Student: The target is a nucleotidyltransferase domain-containing protein from a Saprospiraceae bacterium. Its site spans helices, strands and loops, mixing hydrophobic side chains with many acidic ones.

The target sequence is: MLTRKALTNLLTGVFNELVDMGLRPDRMILFGSYAKGNIHAYSDVDLAIWNKKFIGEGLIDFELVQPVLRKFRAVNSIDFKMYPTGATAENFDPFIEEIERDGMLWVPEVNALQKVHSVSKSHFST

The starting 66-residue minibinder is: MDYIRKLRRELLFEFLNRQLRRSKKFFRRLKKRKKSSRRKYRKAYEQVYFLEKQAKKVAEELFEEQ

In silico complex, binder last:
């Protein structure tokens, strides 16, 4: 299992690799065991990512992210959920409800995780 | 078969099995809630069925190439 620092380093590396591949996520949410704090030795790092190039077909979208899975395999297993931009629990995949409820949003500007609710309030002062 | 193609297929199999495990757990949770809409229940069932079929196909391809 990863320490908090190692998890942050992994998420930074994963996000940057996705950017380098032209797949910069519109949203990236850590969910599952690591987001809930229910970690064991074999826990996957569960990441939901949204991008306009994802079509929502797992086999096709897998090919787009497969280099990331390969690059970081030695650090930890990563389990991607890939969604087209604008996908919601209502219009696309009801599992998104659980991702948003239990998950932590990756904030690339500060390389940190935040609660999904708190990030949605951050833009009122301008 | 070269090393990269074999690694890609192993990664695909691992990916599909993780997706399948997650989808089965989600389907079971929807069954327990009793408030799940028919749409959510049907989508979750179809996802499990699709993933089982794809994981089996990839497994067969891996064994055929051994």
């Amino acid at each position: 299992m990863l320490t908090r620092k190692a998890l942050t380093n992994l998420l930074t590396g994963v996000f940057n690799e996705l950017v380098d591949m032209g797949l910069r996520p519109d949203r990236m949410i850590l969910f599952g065991s690591y987001a809930k704090g229910n970690i064991h030795a074999y826990s996957d790092v569960d990441l939901a990512i949204w991008n306009k190039k994802f079509i929502g077909e797992g086999l096709i979208d897998f090919e787009l992210v497969q280099p990331v899975l390969r690059k970081f395999r030695a650090v930890n297993s990563i389990d991607f959920k890939m969604y087209p931009t604008g996908a919601t629990a209502e219009n696309f995949d009801p599992f998104i409800e659980e991702i948003e409820r239990d998950g932590m949003l990756w904030v690339p500007e500060v390389n940190a995780l935040q609660k999904v609710h708190s990030v949605s309030k951050s833009h009122f002062s301008t | 078969m070269d090393y990269i193609r074999k690694l890609r297929r192993e990664l695909l199999f691992e990916f599909l099995n993780r997706q399948l495990r997650r989808s089965k757990k989600f389907f079971r949770r929807l069954k327990k809630r009793k408030k799940s809409s028919r749409r959510k229940y049907r989508k979750a069932y179809e996802q499990v069925y699709f993933l089982e079929k794809q994981a089996k196909k990839v497994a067969e391809e891996l064994f055929e190439e051994q």

How do they meet?

Tutor: All structures and binding changes here are computed, with no measurement to confirm them. The binder's first helix runs from target Phe62 past Asp79 to Phe95, while its second helix touches target Pro94 and Leu59. Each variant is compared with the reference, the best design so far.

Student: Can I order arginine 8 to lysine, leucine 12 to methionine, arginine 39 to tyrosine and phenylalanine 50 to valine without worrying about losing binding?

Tutor: Yes, predicted binding holds steady, and the reference stays. Binder position 8 trades a salt bridge with target Glu63 for contact with Gln66. Met12 reaches target Leu59 as well as Phe62, though binder Leu11 loses Phe62. Tyr39 hydrogen-bonds to the target's Phe92 backbone, and position 50 has no lasting contact either way.

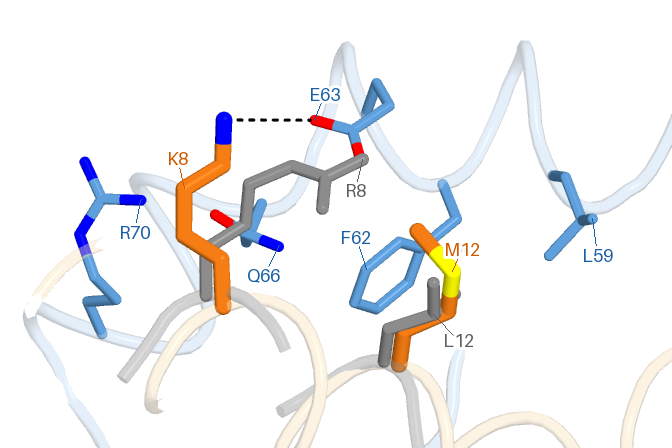
Arginine 8 to lysine and leucine 12 to methionine near target Phe62 and Glu63, with old side chains gray, new ones orange and target residues blue. These views use one predicted model apiece and draw its polar contacts as dashes; the text counts only contacts that most of the models share.

Student: After arginine 8 to tyrosine and leucine 12 to tryptophan, does the binder attach better?

Tutor: No, it is predicted to attach far less well, with no reliable pose. Large rings may fit poorly where Arg8 pairs with target Glu63 and Leu12 rests on target Phe62.

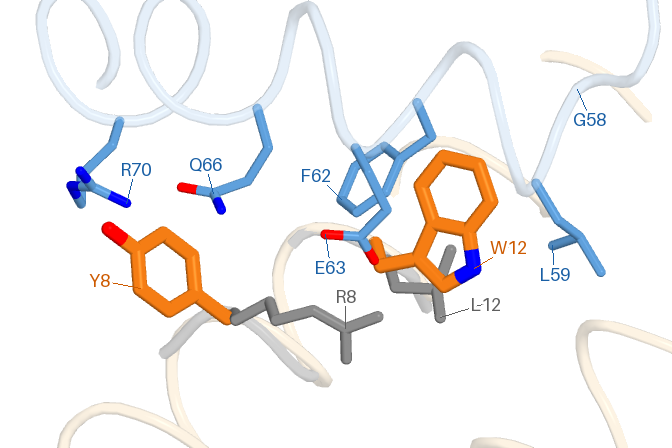
Arginine 8 to tyrosine and leucine 12 to tryptophan, overlaid on the reference pose near target Phe62 and Glu63.

Student: Is leucine 7 to lysine, with arginine 8 to histidine, arginine 18 to serine and arginine 39 to lysine, an upgrade?

Tutor: No, a large predicted downgrade, and its placement is uncertain. In the reference, Leu7 touches target Arg70, Arg8 and Arg18 pair with target Glu63 and Asp44, and Arg39 only grazes target Glu90. Giving up those salt bridges plausibly hurts.

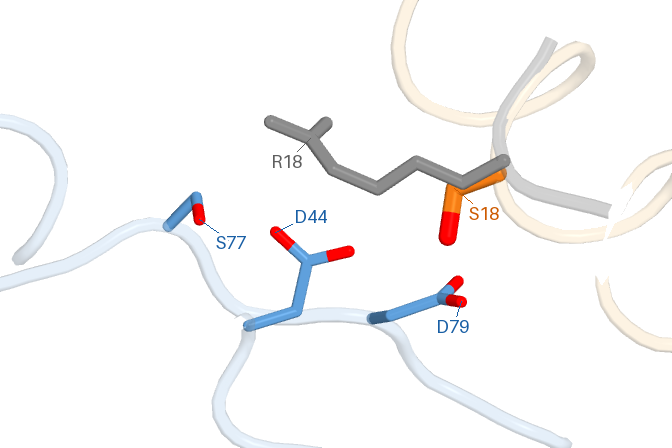
Arginine 18 to serine, overlaid on the reference pose near target Asp44 and Asp79.

Student: Can I order glutamine 54 to aspartate without losing binding?

Tutor: Yes, binding is expected to improve, and this becomes the reference. Asp54 keeps the contact with target Leu59 but sits near the like-charged Glu57, so local contacts don't explain the gain. It may arise elsewhere: binder Arg39 now engages target Glu90 and the Ala89 backbone, and binder Gln47 hydrogen-bonds to target Asp93.

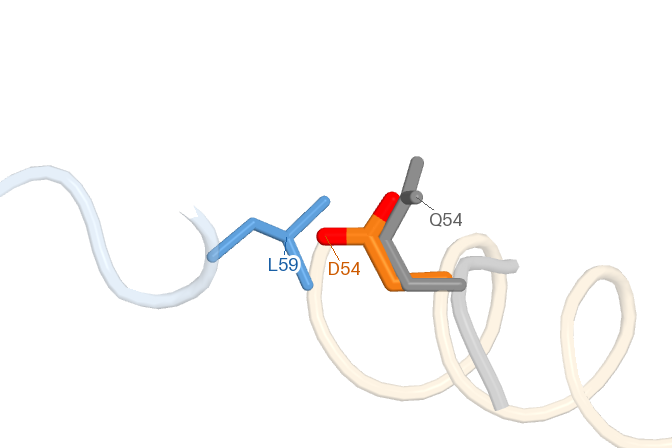
Glutamine 54 to aspartate beside target Leu59.

Student: With arginine 8 to isoleucine and arginine 29 to phenylalanine, does it attach better than before?

Tutor: No, far less well in the prediction, which settles on no clear pose. These first-helix arginines pair with target Glu63 and Glu98, and hydrophobic replacements cannot balance those charges.

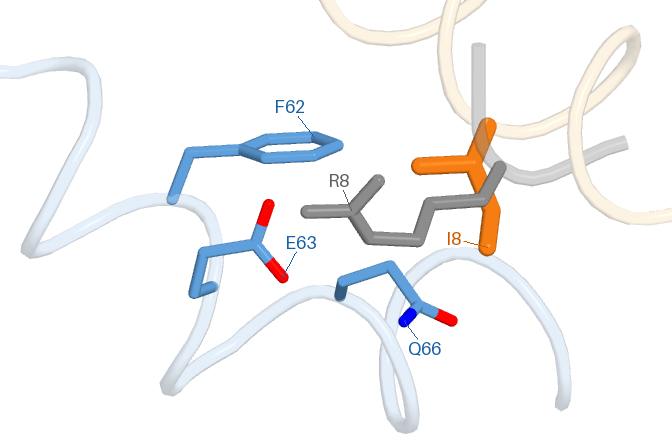
Arginine 8 to isoleucine, overlaid on the reference pose near target Glu63 and Gln66.

Student: Is arginine 18 to lysine, with glutamine 19 to tyrosine, arginine 39 to alanine and lysine 43 to glutamate, an upgrade?

Tutor: No, a large computed downgrade, without a dependable structure. The substitutions disturb both helices: Arg18 and Gln19 hold target Asp44, Asp79 and the Phe80 backbone, Arg39 pairs with target Glu90, and Lys43 lies against target Pro94. Shedding positive charge beside an acidic surface may contribute.

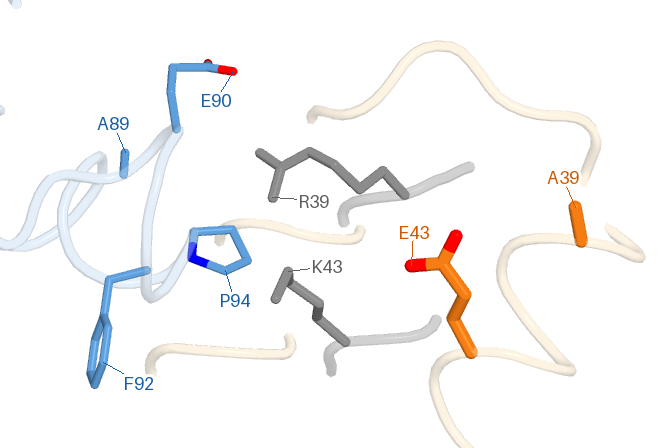
Arginine 39 to alanine and lysine 43 to glutamate, overlaid on the reference pose near target Glu90 and Pro94.

Student: Can I order leucine 7 to serine, leucine 12 to valine, phenylalanine 15 to serine and arginine 18 to serine without losing binding?

Tutor: No, predicted binding drops sharply, and the binder has no convincing placement. Every side chain shrinks, probably stripping cover from target Arg70, Leu59, Phe62 and Met82 and removing the salt bridge to Asp44.

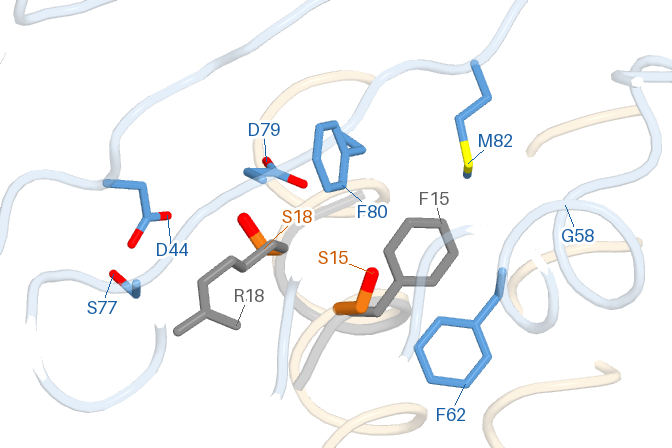
Phenylalanine 15 to serine and arginine 18 to serine, overlaid on the reference pose near target Phe62, Met82 and Asp44.

Student: After arginine 8 to lysine and lysine 40 to glutamate, does it attach better?

Tutor: No, it is modelled to attach about as before, so the reference stays. Salt bridges to target Glu63 and Glu97 disappear, while Lys8 still touches target Gln66 and Glu40 still touches target Pro94. Neither bridge seems essential.

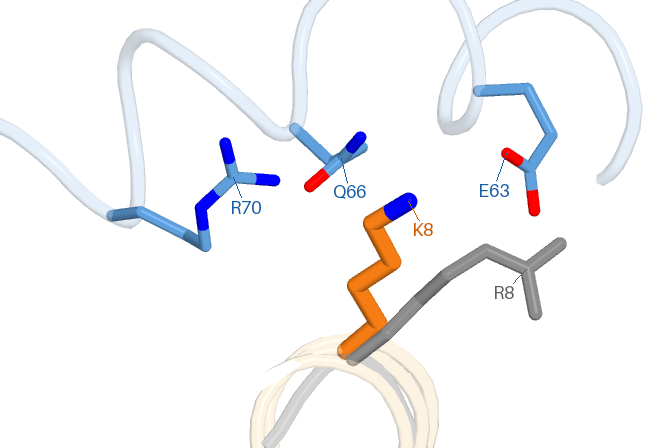
Arginine 8 to lysine near target Glu63, Gln66 and Arg70.

Student: Is phenylalanine 15 to methionine an upgrade?

Tutor: No, a large predicted downgrade, leaving no trustworthy pose. The Phe15 ring on the first helix sits against target Phe62 and Met82. Methionine is also hydrophobic, but slimmer and more flexible, so this lone substitution suggests the spot needs a broad aromatic face.

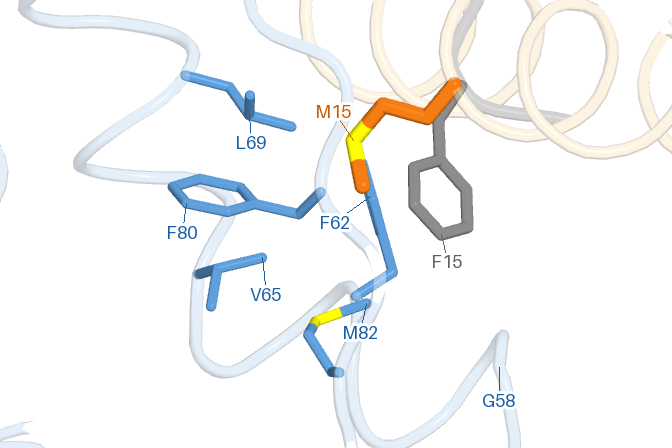
Phenylalanine 15 to methionine, overlaid on the reference pose near target Phe62, Phe80 and Met82.

Student: Can I order leucine 7 to alanine and phenylalanine 26 to leucine without losing binding?

Tutor: No, binding is expected to fall steeply. Ala7 no longer reaches target Arg70, and Leu26 keeps target Pro94 and Phe95 but loses Glu98. Binder Leu11 and Leu16 also lose contacts, and Arg18 shifts its salt bridge from target Asp44 to Asp79. Packing appears to loosen along the helix, through either substitution or both.

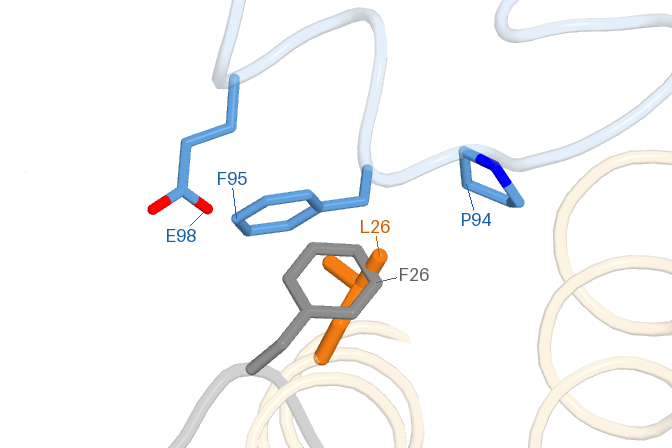
Phenylalanine 26 to leucine near target Pro94, Phe95 and Glu98.

Student: Does aspartate 54 to tryptophan make it attach better?

Tutor: No, predicted attachment is far weaker, and the pose is unresolved. Both glutamine and aspartate fit here against target Leu59, so the bulky ring may simply lack room.

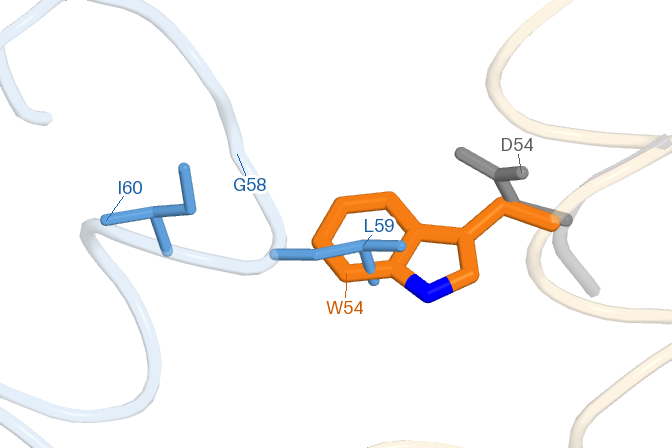
Aspartate 54 to tryptophan, overlaid on the reference pose near target Gly58, Leu59 and Ile60.

Student: Is arginine 22 to isoleucine an upgrade?

Tutor: No, more of a predicted sidegrade, and it is not kept. Ile22 gives up salt bridges with target Asp46 and Asp79 but retains Phe31 and Phe95, and no longer puts a positive charge beside target Lys81. Binder Arg21 also gains a bridge to target Asp44. Packing may matter more than charge at position 22.

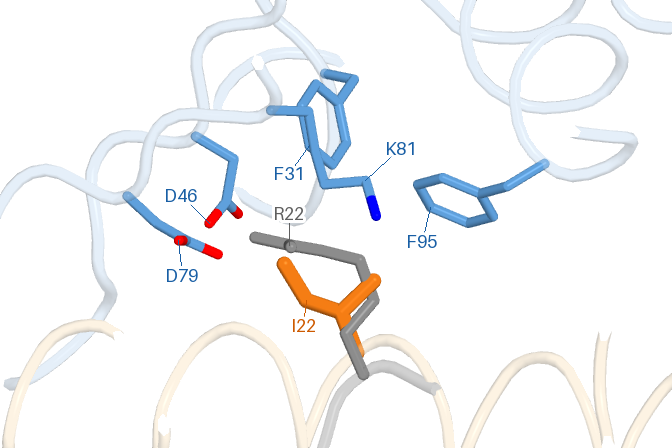
Arginine 22 to isoleucine near target Phe31, Asp46, Asp79 and Phe95.

Student: Can I order glutamine 19 to isoleucine and lysine 43 to arginine without losing binding?

Tutor: No, computed binding drops greatly, with no credible pose. Isoleucine cannot reproduce Gln19's hydrogen bonds to target Asp79 and the Phe80 backbone. That seems a likelier cause than the conservative swap beside target Pro94, but this variant cannot separate them.

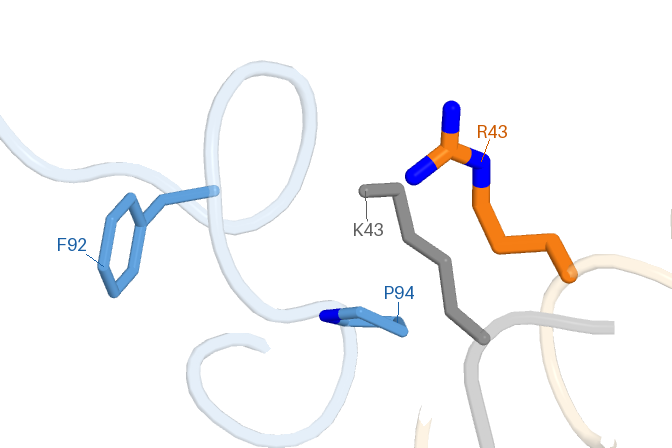
Lysine 43 to arginine, overlaid on the reference pose near target Phe92 and Pro94.

Student: After glutamine 19 to arginine, arginine 22 to alanine, arginine 29 to lysine and lysine 43 to histidine, does it attach better?

Tutor: No, it is predicted to attach less well. Arg19 pairs with target Asp79 but loses the Phe80 backbone bond and approaches the positive Lys81. Ala22 loses hold of the target, including Phe31 and Phe95. Lys29 keeps the bridge to target Glu98 and His43 adds a hydrogen bond to target Asp93, apparently too little to compensate.

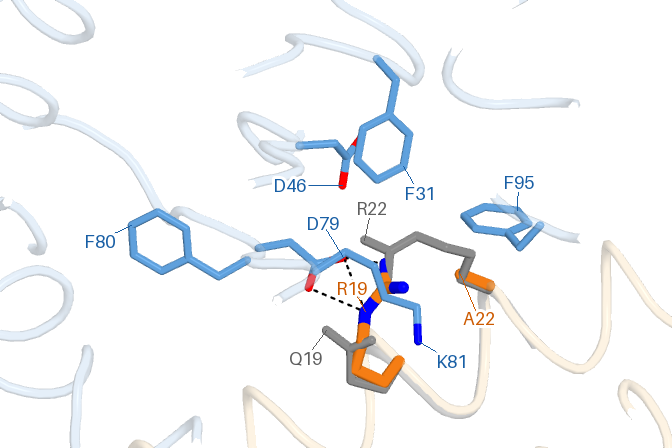
Glutamine 19 to arginine and arginine 22 to alanine near target Asp79, Lys81 and Phe95.

Student: Is phenylalanine 15 to tryptophan, with glutamate 65 to leucine, an upgrade?

Tutor: Yes, a predicted upgrade, and both enter the reference. Trp15 keeps target Phe62 and Met82, adds Gly58 and hydrogen-bonds to the Phe80 backbone, which binder Gln19 releases. Tryptophan offers a larger aromatic face and a ring NH donor. Position 65 makes no stable target contact before or after, so Trp15 is the likelier contributor, though it is not tested alone.

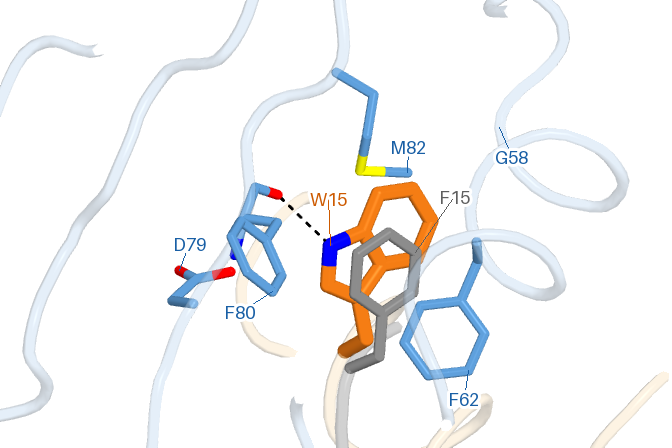
Phenylalanine 15 to tryptophan near target Gly58, Phe62, Phe80 and Met82.

Student: Can I order arginine 8 to serine, arginine 22 to glutamine, glutamine 47 to isoleucine and glutamate 64 to alanine without losing binding?

Tutor: Yes, binding is expected to hold steady, and the reference stays. Ser8 and Gln22 exchange salt bridges for hydrogen bonds to target Gln66 and Lys81. Binder Arg9 and Arg18 pick up bridges to target Glu63 and Asp79, perhaps compensating. Ile47 touches target Asp93 without the former hydrogen bond, and position 64 stays off the interface.

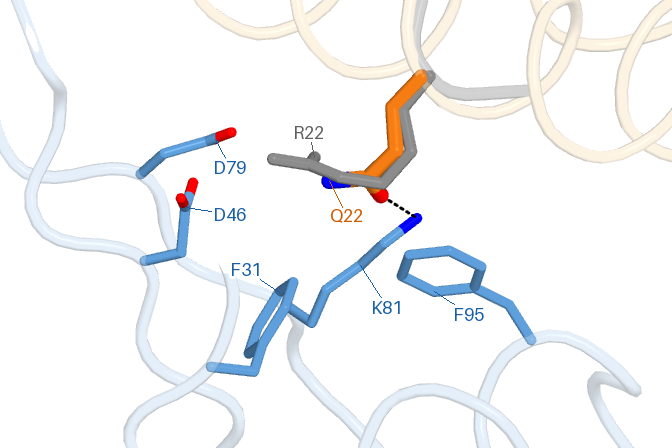
Arginine 22 to glutamine near target Asp79, Lys81 and Phe95.

Student: After arginine 22 to methionine, serine 23 to histidine, lysine 43 to methionine and tyrosine 49 to lysine, does it attach better?

Tutor: Yes, it is predicted to attach better, and becomes the reference. Met22 drops the salt bridges but lies against target Phe31, Lys81 and Phe95 without charge repulsion. His23 reaches target Phe95 and hydrogen-bonds to Lys81, where serine has no steady contact. Met43 keeps target Pro94 and swaps a backbone bond to Phe92 for packing, while position 49 remains out of contact. Fuller cover of this hydrophobic patch may explain the gain, but no single substitution can be credited.

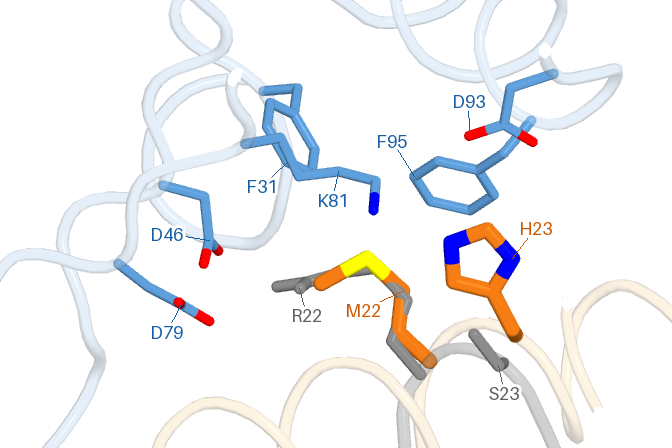
Arginine 22 to methionine and serine 23 to histidine near target Phe31, Lys81 and Phe95.

Student: Which design is best overall?

Tutor: This one, which has a confidently modelled interface and is predicted to bind far better than the start. It carries Trp15, Met22, His23, Met43, Lys49, Asp54 and Leu65.

Its sequence is: MDYIRKLRRELLFEWLNRQLRMHKKFFRRLKKRKKSSRRKYRMAYEQVKFLEKDAKKVAEELFELQ

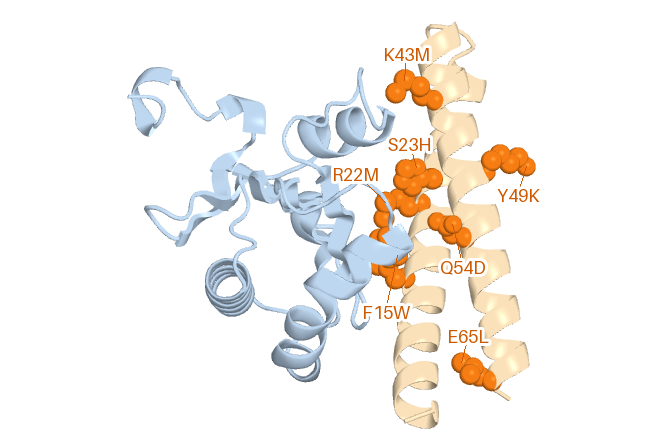
The whole final complex, with the target pale blue, the binder pale orange and side chains that differ from the start as orange spheres.

Student: What does this target want from a binder?

Tutor: The predictions favor a large aromatic at binder position 15, against target Phe62 and Met82, with tryptophan also bonding to the strand backbone. They favor covering the target's Phe31, Pro94 and Phe95 patch, as binder Met22, His23, Phe26 and Met43 do together. Between these patches, they support keeping the charged Arg18 and hydrogen-bonding Gln19 facing target Asp44 and Asp79, though that evidence comes from combined substitutions. At binder position 54, beside target Leu59, they prefer the small aspartate.

Salt bridges from binder positions 8, 22 and 40 appear dispensable. The clearest things to avoid are methionine at 15 and tryptophan at 54. With less certainty, the predictions also disfavor rings or isoleucine at 8, replacing Gln19, and trimming positions 7, 22 or 26 until they lose their packing.